A lone phenylalanine marked the largely helical surface examined here, which belonged to a bacterial DUF1858 domain-containing protein. Variants of a nanobody against this target were compared in turn with the template, the best design up to that point. All structures and outcomes were computed predictions rather than measurements, and real binding may differ.

Target sequence: MENSGAVTEAETTTETKPQFTGQTTVGEALRIHPEAGLVLASFHLGGCSHCGINEIETLEQICMGYGVPLDALLASMNALLED

Starting nanobody: EVQLVESGGGLVQPGGSLRLSCAASGRTSSILYMAWYRQAPGKGRELVAGINSLGTTAYADSVKGRFTISRDNAKNTLYLQMNSLRPEDTAVYYCVARAPVGRDEGGGPVELKSYWGQGTLVTVSS

Co-folded model of the target and the binder:
């Protein structure tokens, strides 16, 4: 019988520096930092918490939908965590 | 570059009111939003309130309903009206402005830089 240990996955997220990524949802961002909503609103995204946003969309998705550069948004969001 | 100068701190009795001001100078037209933070003795800094150039505000739960943030765009001055003050509000209050940098002609990469004031002490004590 062959060994079945080949199913062990490699950890791809060994870095822990930035906490906001393109995979972060709007809702997660708001829970991570209270200013996240202000950053989103300042980029004219649907970052208004009262605009019917369920916050299930990822930062990548809303950037693509509104034509905002994801890397600019992420840099702004992650700057908050350096406080 | 942005410079921030806070004022309005002092000693006040519980239940009292105080209004903080933060005068911004320099490249103030690039500011995306401004906020107040506070740091109590022996604690880390925490957000109190923020306001962006569109008038969108955010408040910490602990101050909601008691504090009001506002901004006078003509004077480039941020205000924090603090009512119903409690001993727990005792802290050094800092003004912060967050502004994009590296945006020269609208096409370059954007990084958000934070500019902090020196802080103003608020003491709430009987």
């Amino acid at each position: 019988m062959e060994n079945s240990g080949a199913v062990t996955e490699a950890e791809t997220t060994t870095e822990t520096k930035p906490q906001f990524t393109g995979q972060t949802t709007v809702g997660e961002a708001l829970r991570i930092h209270p200013e996240a909503g202000l950053v989103l609103a300042s980029f004219h995204l649907g970052g208004c918490s009262h605009c019917g946003i369920n916050e299930i969309e990822t930062l990548e998705q809303i950037c693509m939908g509104y034509g905002v550069p994801l890397d600019a948004l992420l840099a702004s969001m992650n700057a908050l965590l350096e406080d | 570059e942005v410079q921030l100068v806070e004022s309005g701190g002092g000693l006040v009795q519980p239940g009292g009111s105080l209004r903080l001001s933060c005068a911004a100078s320099g490249r103030t037209s690039s500011i995306l939003y401004m906020a107040w933070y506070r740091q109590a003795p022996g604690k880390g800094r925490e957000l109190v309130a923020g306001i962006n150039s569109l008038g969108t505000t955010a408040y910490a739960d602990s101050v909601k309903g008691r504090f009001t943030i506002s901004r006078d765009n003509a004077k480039n001055t941020l205000y924090l009206q603090m009512n119903s003050l409690r001993p727990e509000d005792t802290a050094v209050y800092y003004c912060v402005a967050r502004a994009p940098v590296g945006r020269d002609e609208g096409g370059g990469p954007v990084e958000l830089k934070s500019y902090w004031g020196q802080g103003t002490l608020v003491t709430v004590s009987s």

Residues were numbered sequentially along each chain, not by an antibody scheme.

## Candidate 1: position 108

Tyrosine in place of Gly108, in the binder's CDR3, ranked better and was carried forward. The starting nanobody could not be placed reliably on the target, whereas the new ring rested against target Phe43, Val68 and Pro69. Covering this hydrophobic patch, which glycine has no side chain to reach, probably anchored the loop.

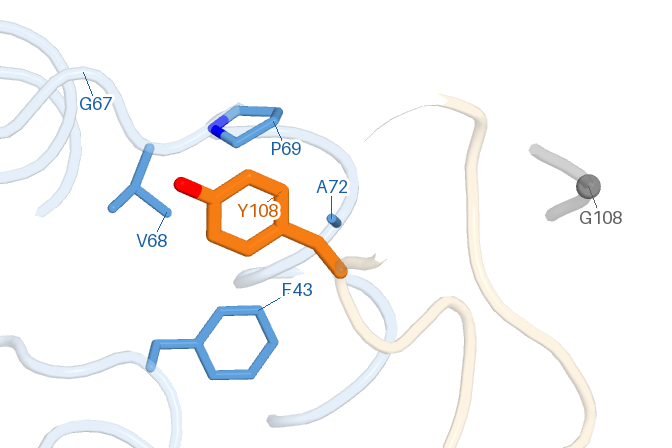
Tyrosine (orange) in place of Gly108 (gray), with the old binder laid onto the new pose and target residues, including Phe43, Val68 and Pro69, in blue. Here and below, any dashes link polar atoms that lie close in one sampled model; a bond that most other predictions lack is treated as absent in the text.

## Candidate 2: positions 98 and 110

Glycine in place of Arg98 and alanine in place of Val110, both in CDR3, ranked far worse, leaving no dependable pose. Arg98 had formed salt bridges with target Glu35 and Asp83 and leaned on Leu80, while Val110 only grazed target Ala75 and Ser76. Lost charge pairing seemed the likelier cause, although the substitutions were not separated.

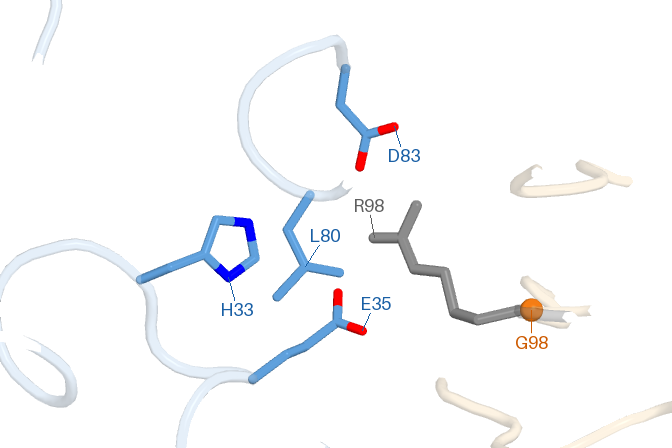
Glycine in place of Arg98, overlaid on the earlier pose near target Glu35, Leu80 and Asp83.

## Candidate 3: position 56

Tryptophan in place of Thr56, in CDR2, was predicted to be neutral and was not kept. Threonine lay against target Leu38 and Ala41, and the larger indole also reached Gly37 and Gly47. The wider contact brought no evident advantage.

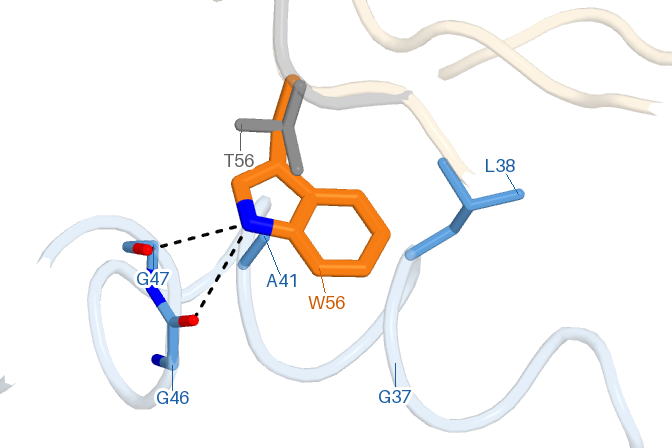
Tryptophan in place of Thr56, with target Gly37, Leu38, Ala41 and Gly47.

## Candidate 4: position 50

Leucine in place of Gly50, in CDR2, was predicted to destabilize the complex severely. Glycine had just brushed target Leu38, and with leucine the nanobody's placement became uncertain. There was probably too little room for a bulky side chain.

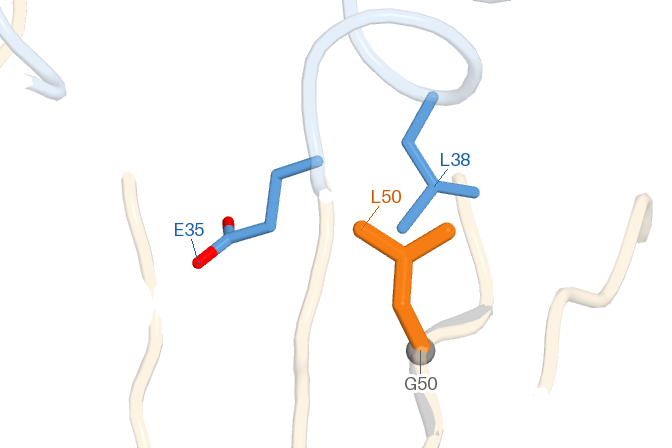
Leucine in place of Gly50, overlaid on the earlier pose beside target Glu35 and Leu38.

## Candidate 5: positions 108 and 111

Leucine in place of Tyr108 with aspartate in place of Glu111, both in CDR3, ranked worse. No reliable pose remained. Tyr108 had covered target Phe43, Val68 and Pro69, whereas Glu111 scarcely met target Ala75 and Ser76. Leucine may have been a poor substitute for a broad ring, but the aspartate could also have contributed.

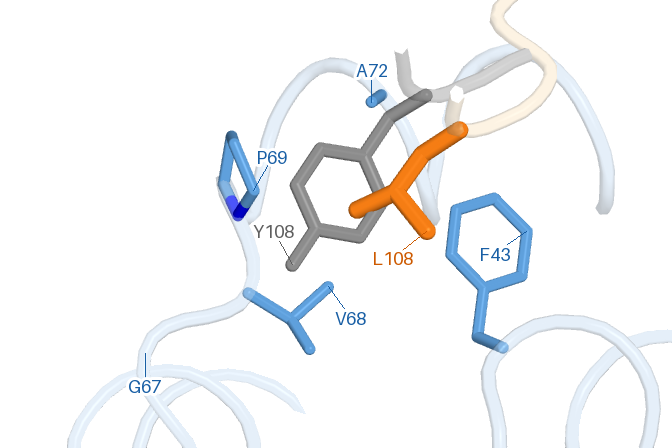
Leucine in place of Tyr108, with target Phe43, Val68 and Pro69.

## Candidate 6: position 111

Glycine in place of Glu111 was predicted to improve binding greatly and entered the template. Marginal contact with target Ala75 and Ser76 gave way to a hydrogen bond from the glycine backbone to Ser76. Binder Val110 settled onto target Ala72, and binder Leu112 took over from Arg98 against target Leu80. Glycine's small size and flexibility probably let CDR3 lie closer along the helix.

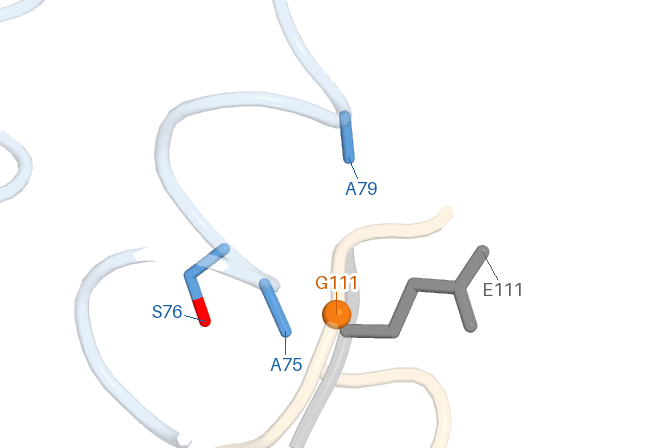
Glycine in place of Glu111, with target Ala75, Ser76 and Ala79.

## Candidate 7: position 32

Threonine in place of Leu32, in CDR1, was predicted to be deleterious. Both residues made only glancing contact with target Ser42, so the contacts did not explain the decline.

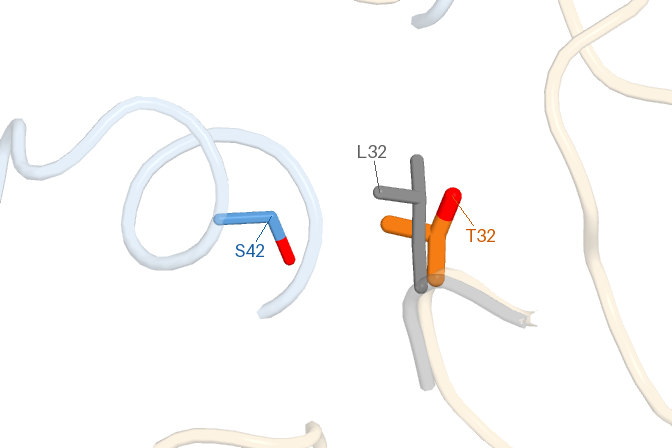
Threonine in place of Leu32, beside target Ser42.

## Candidate 8: position 50

With isoleucine in place of Gly50, the candidate ranked far worse. Isoleucine pressed against target Glu35 and Leu38, but binder Leu47, Leu54 and Thr56 lost their respective contacts with target Glu35, His44 and Ala41. As with leucine, bulk here appeared to wedge the surfaces apart.

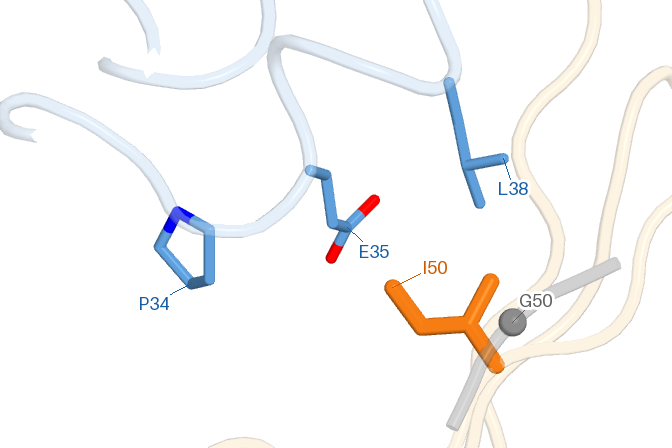
Isoleucine in place of Gly50, with target Pro34, Glu35 and Leu38.

## Candidate 9: position 51

Threonine in place of Ile51, in CDR2, ranked about the same and was not adopted. Either side chain hardly reached target Leu38, consistent with a minor role at the interface.

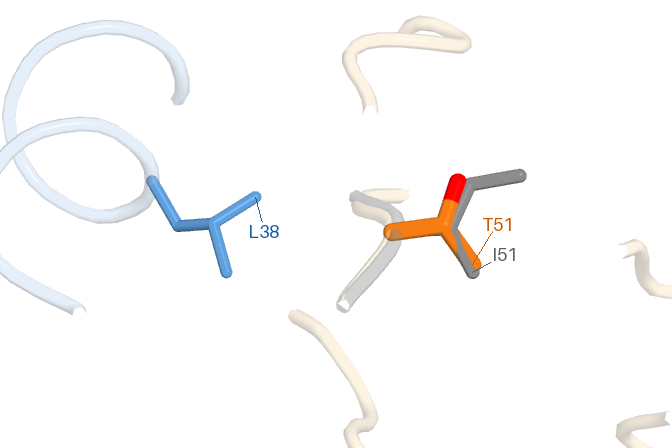
Threonine in place of Ile51, near target Leu38.

## Candidate 10: position 54

Threonine in place of Leu54, also in CDR2, was predicted to be neutral, leaving the template unchanged. Leucine had rested on target His44, while threonine found no consistent partner. That contact therefore seemed dispensable.

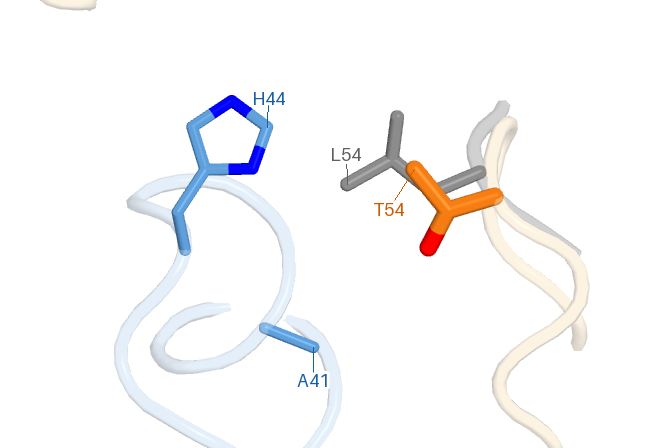
Threonine in place of Leu54, with target Ala41 and His44.

## Candidate 11: position 112

Asparagine in place of Leu112, in CDR3, was predicted to impair binding sharply. Leucine had nestled against target Ser76, Ala79 and Leu80; asparagine instead hydrogen-bonded to the Ser76 backbone. The polar bond apparently could not repay the loss of hydrophobic packing.

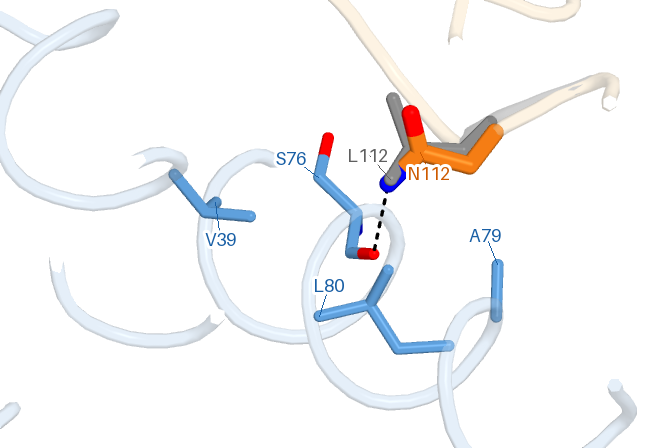
Asparagine in place of Leu112, with target Ser76, Ala79 and Leu80.

## Candidate 12: positions 33 and 110

Isoleucine in place of Tyr33 in CDR1, together with alanine in place of Val110 in CDR3, was predicted to be beneficial, and both joined the template. Isoleucine gave up tyrosine's hydrogen bond and packing with target Glu35 but stayed against Leu38 and Val39. Alanine, like valine, met target Ala72.

Elsewhere, binder Asn52 gained a hydrogen bond to the backbone of target Leu38, and binder Thr56 and Arg98 packed against target Leu38 and Glu35, respectively, although binder Leu112 left target Leu80. A smaller residue at 33 may have allowed a closer fit, but neither substitution could be credited alone.

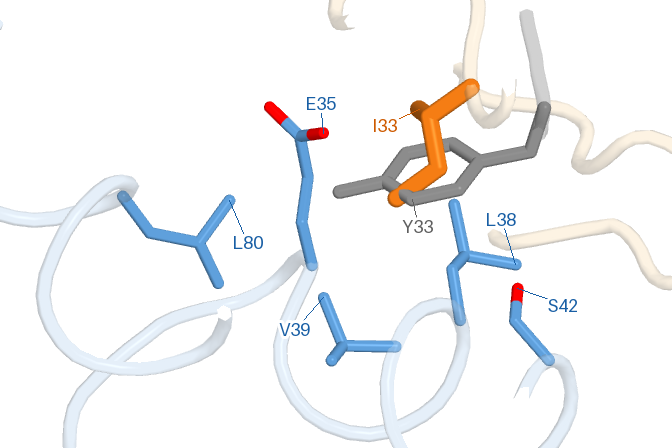
Isoleucine in place of Tyr33, with target Glu35, Leu38 and Val39.

## Candidate 13: position 33

Asparagine in place of Ile33 ranked worse. It exchanged packing against target Leu38 and Val39 for a hydrogen bond to Ser42. As at binder position 112, an amide seemed ill suited to covering aliphatic side chains.

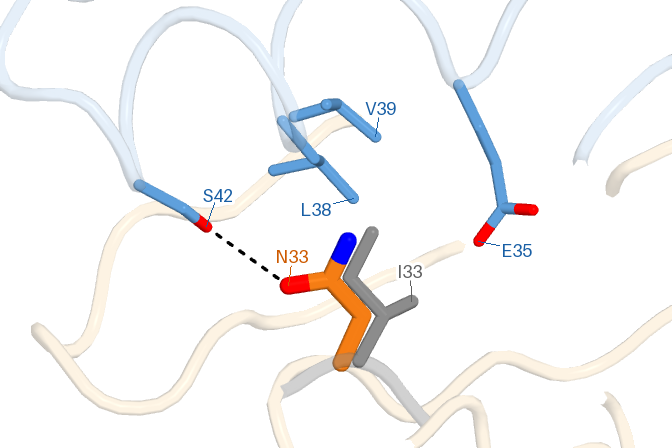
Asparagine in place of Ile33, with target Leu38, Val39 and Ser42.

## Candidate 14: positions 51 and 109

Tryptophan in place of Ile51 in CDR2 and methionine in place of Pro109 in CDR3 were together predicted to destabilize the complex. Position 51 still only skimmed target Leu38. Methionine preserved proline's contact with target Phe43 but lost the backbone hydrogen bond to Ser76.

Binder Asn52 and Leu54 gained packing against target Leu38 and Ser42, respectively, but Asn52 lost its hydrogen bond to that serine and binder Ala110 left target Ala72. Proline's rigidity may have held CDR3 in register, though an effect of the tryptophan could not be excluded.

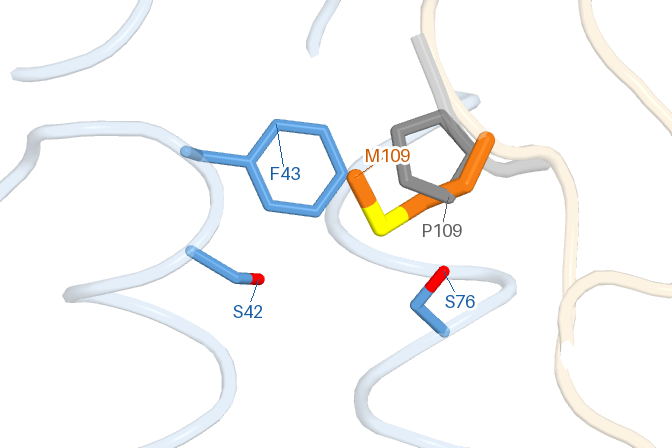
Methionine in place of Pro109, with target Ser42, Phe43 and Ser76.

## Candidate 15: position 110

Tyrosine in place of Ala110 left the ranking essentially unchanged and was set aside. The ring extended contact from target Ala72 to Asp71 and Ala75, suggesting that this position had room for bulk but no need of it.

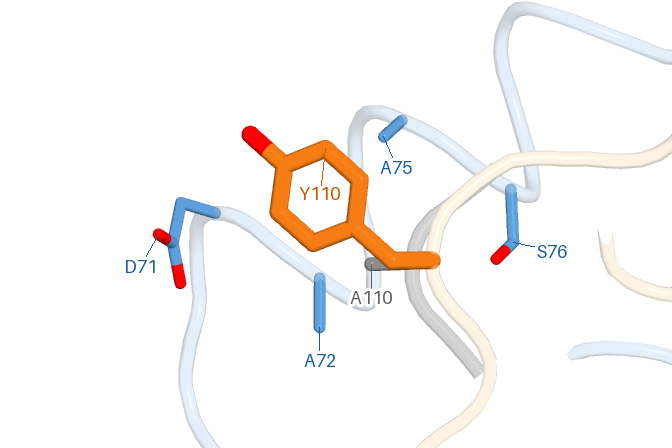
Tyrosine in place of Ala110, with target Asp71, Ala72 and Ala75.

## Candidate 16: position 113

Glutamate in place of Lys113, in CDR3, was predicted to be neutral and was not retained. Neither residue engaged the target consistently, which probably explained why charge reversal was tolerated.

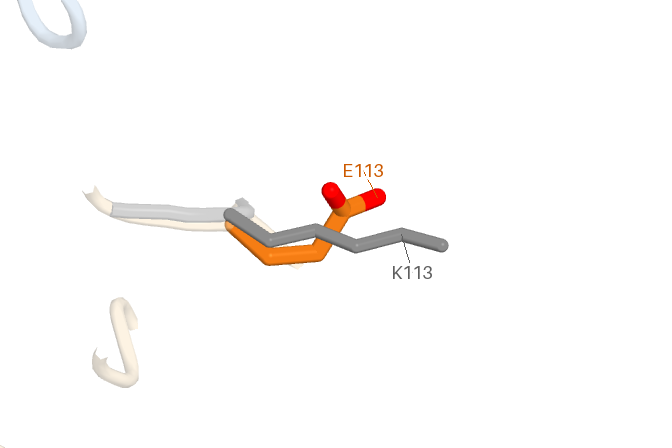
Glutamate in place of Lys113, with no target residue near enough to be drawn.

## Candidate 17: position 114

Glycine in place of Ser114, in CDR3, ranked about level with the template, which stood. A faint contact with target Asp83 disappeared, as did the packing of binder Leu47 on target Glu35 and of binder Leu112 on target Ala79, all without apparent cost.

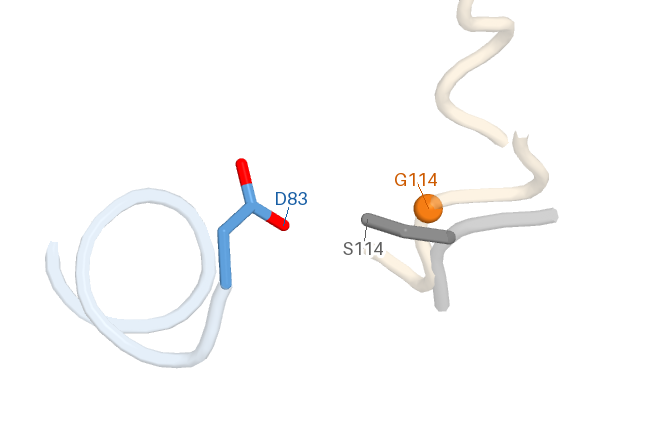
Glycine in place of Ser114, near target Asp83.

## The resulting design

Candidate 12 was the best overall, ranking far better than the start, with a confidently predicted interface. It carried isoleucine in place of Tyr33, tyrosine in place of Gly108, alanine in place of Val110 and glycine in place of Glu111.

Final nanobody: EVQLVESGGGLVQPGGSLRLSCAASGRTSSILIMAWYRQAPGKGRELVAGINSLGTTAYADSVKGRFTISRDNAKNTLYLQMNSLRPEDTAVYYCVARAPVGRDEGGYPAGLKSYWGQGTLVTVSS

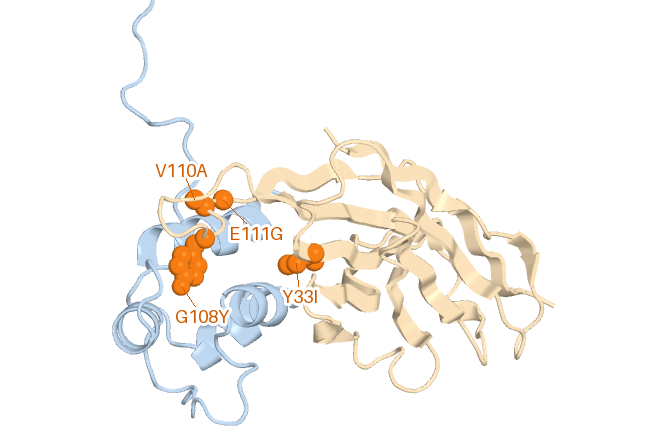
The whole final complex, with the target pale blue, the binder pale orange and side chains differing from the start as orange spheres.

In CDR3, the predictions favored an aromatic residue at 108 over target Phe43, Val68 and Pro69, glycine at 111 to bring the backbone to target Ser76, and a hydrophobic residue at 112 beside target Ala79. They also supported arginine at 98, bridging target Glu35 and Asp83, and proline at 109, although both were changed only in paired substitutions.

Around target Leu38 and Val39, they favored a nonpolar side chain at binder position 33 and glycine at 50. Binder Tyr37 and Asn52 supplied hydrogen bonds nearby but were never varied, and leucine was preferred to threonine at 32 for unclear reasons. Binder positions 51, 54, 56, 110, 113 and 114 tolerated the single substitutions tried. The predictions argued against bulk at 50, against trading hydrophobic packing for a hydrogen bond at 33 or 112, and against assuming that additional contacts alone would improve a design.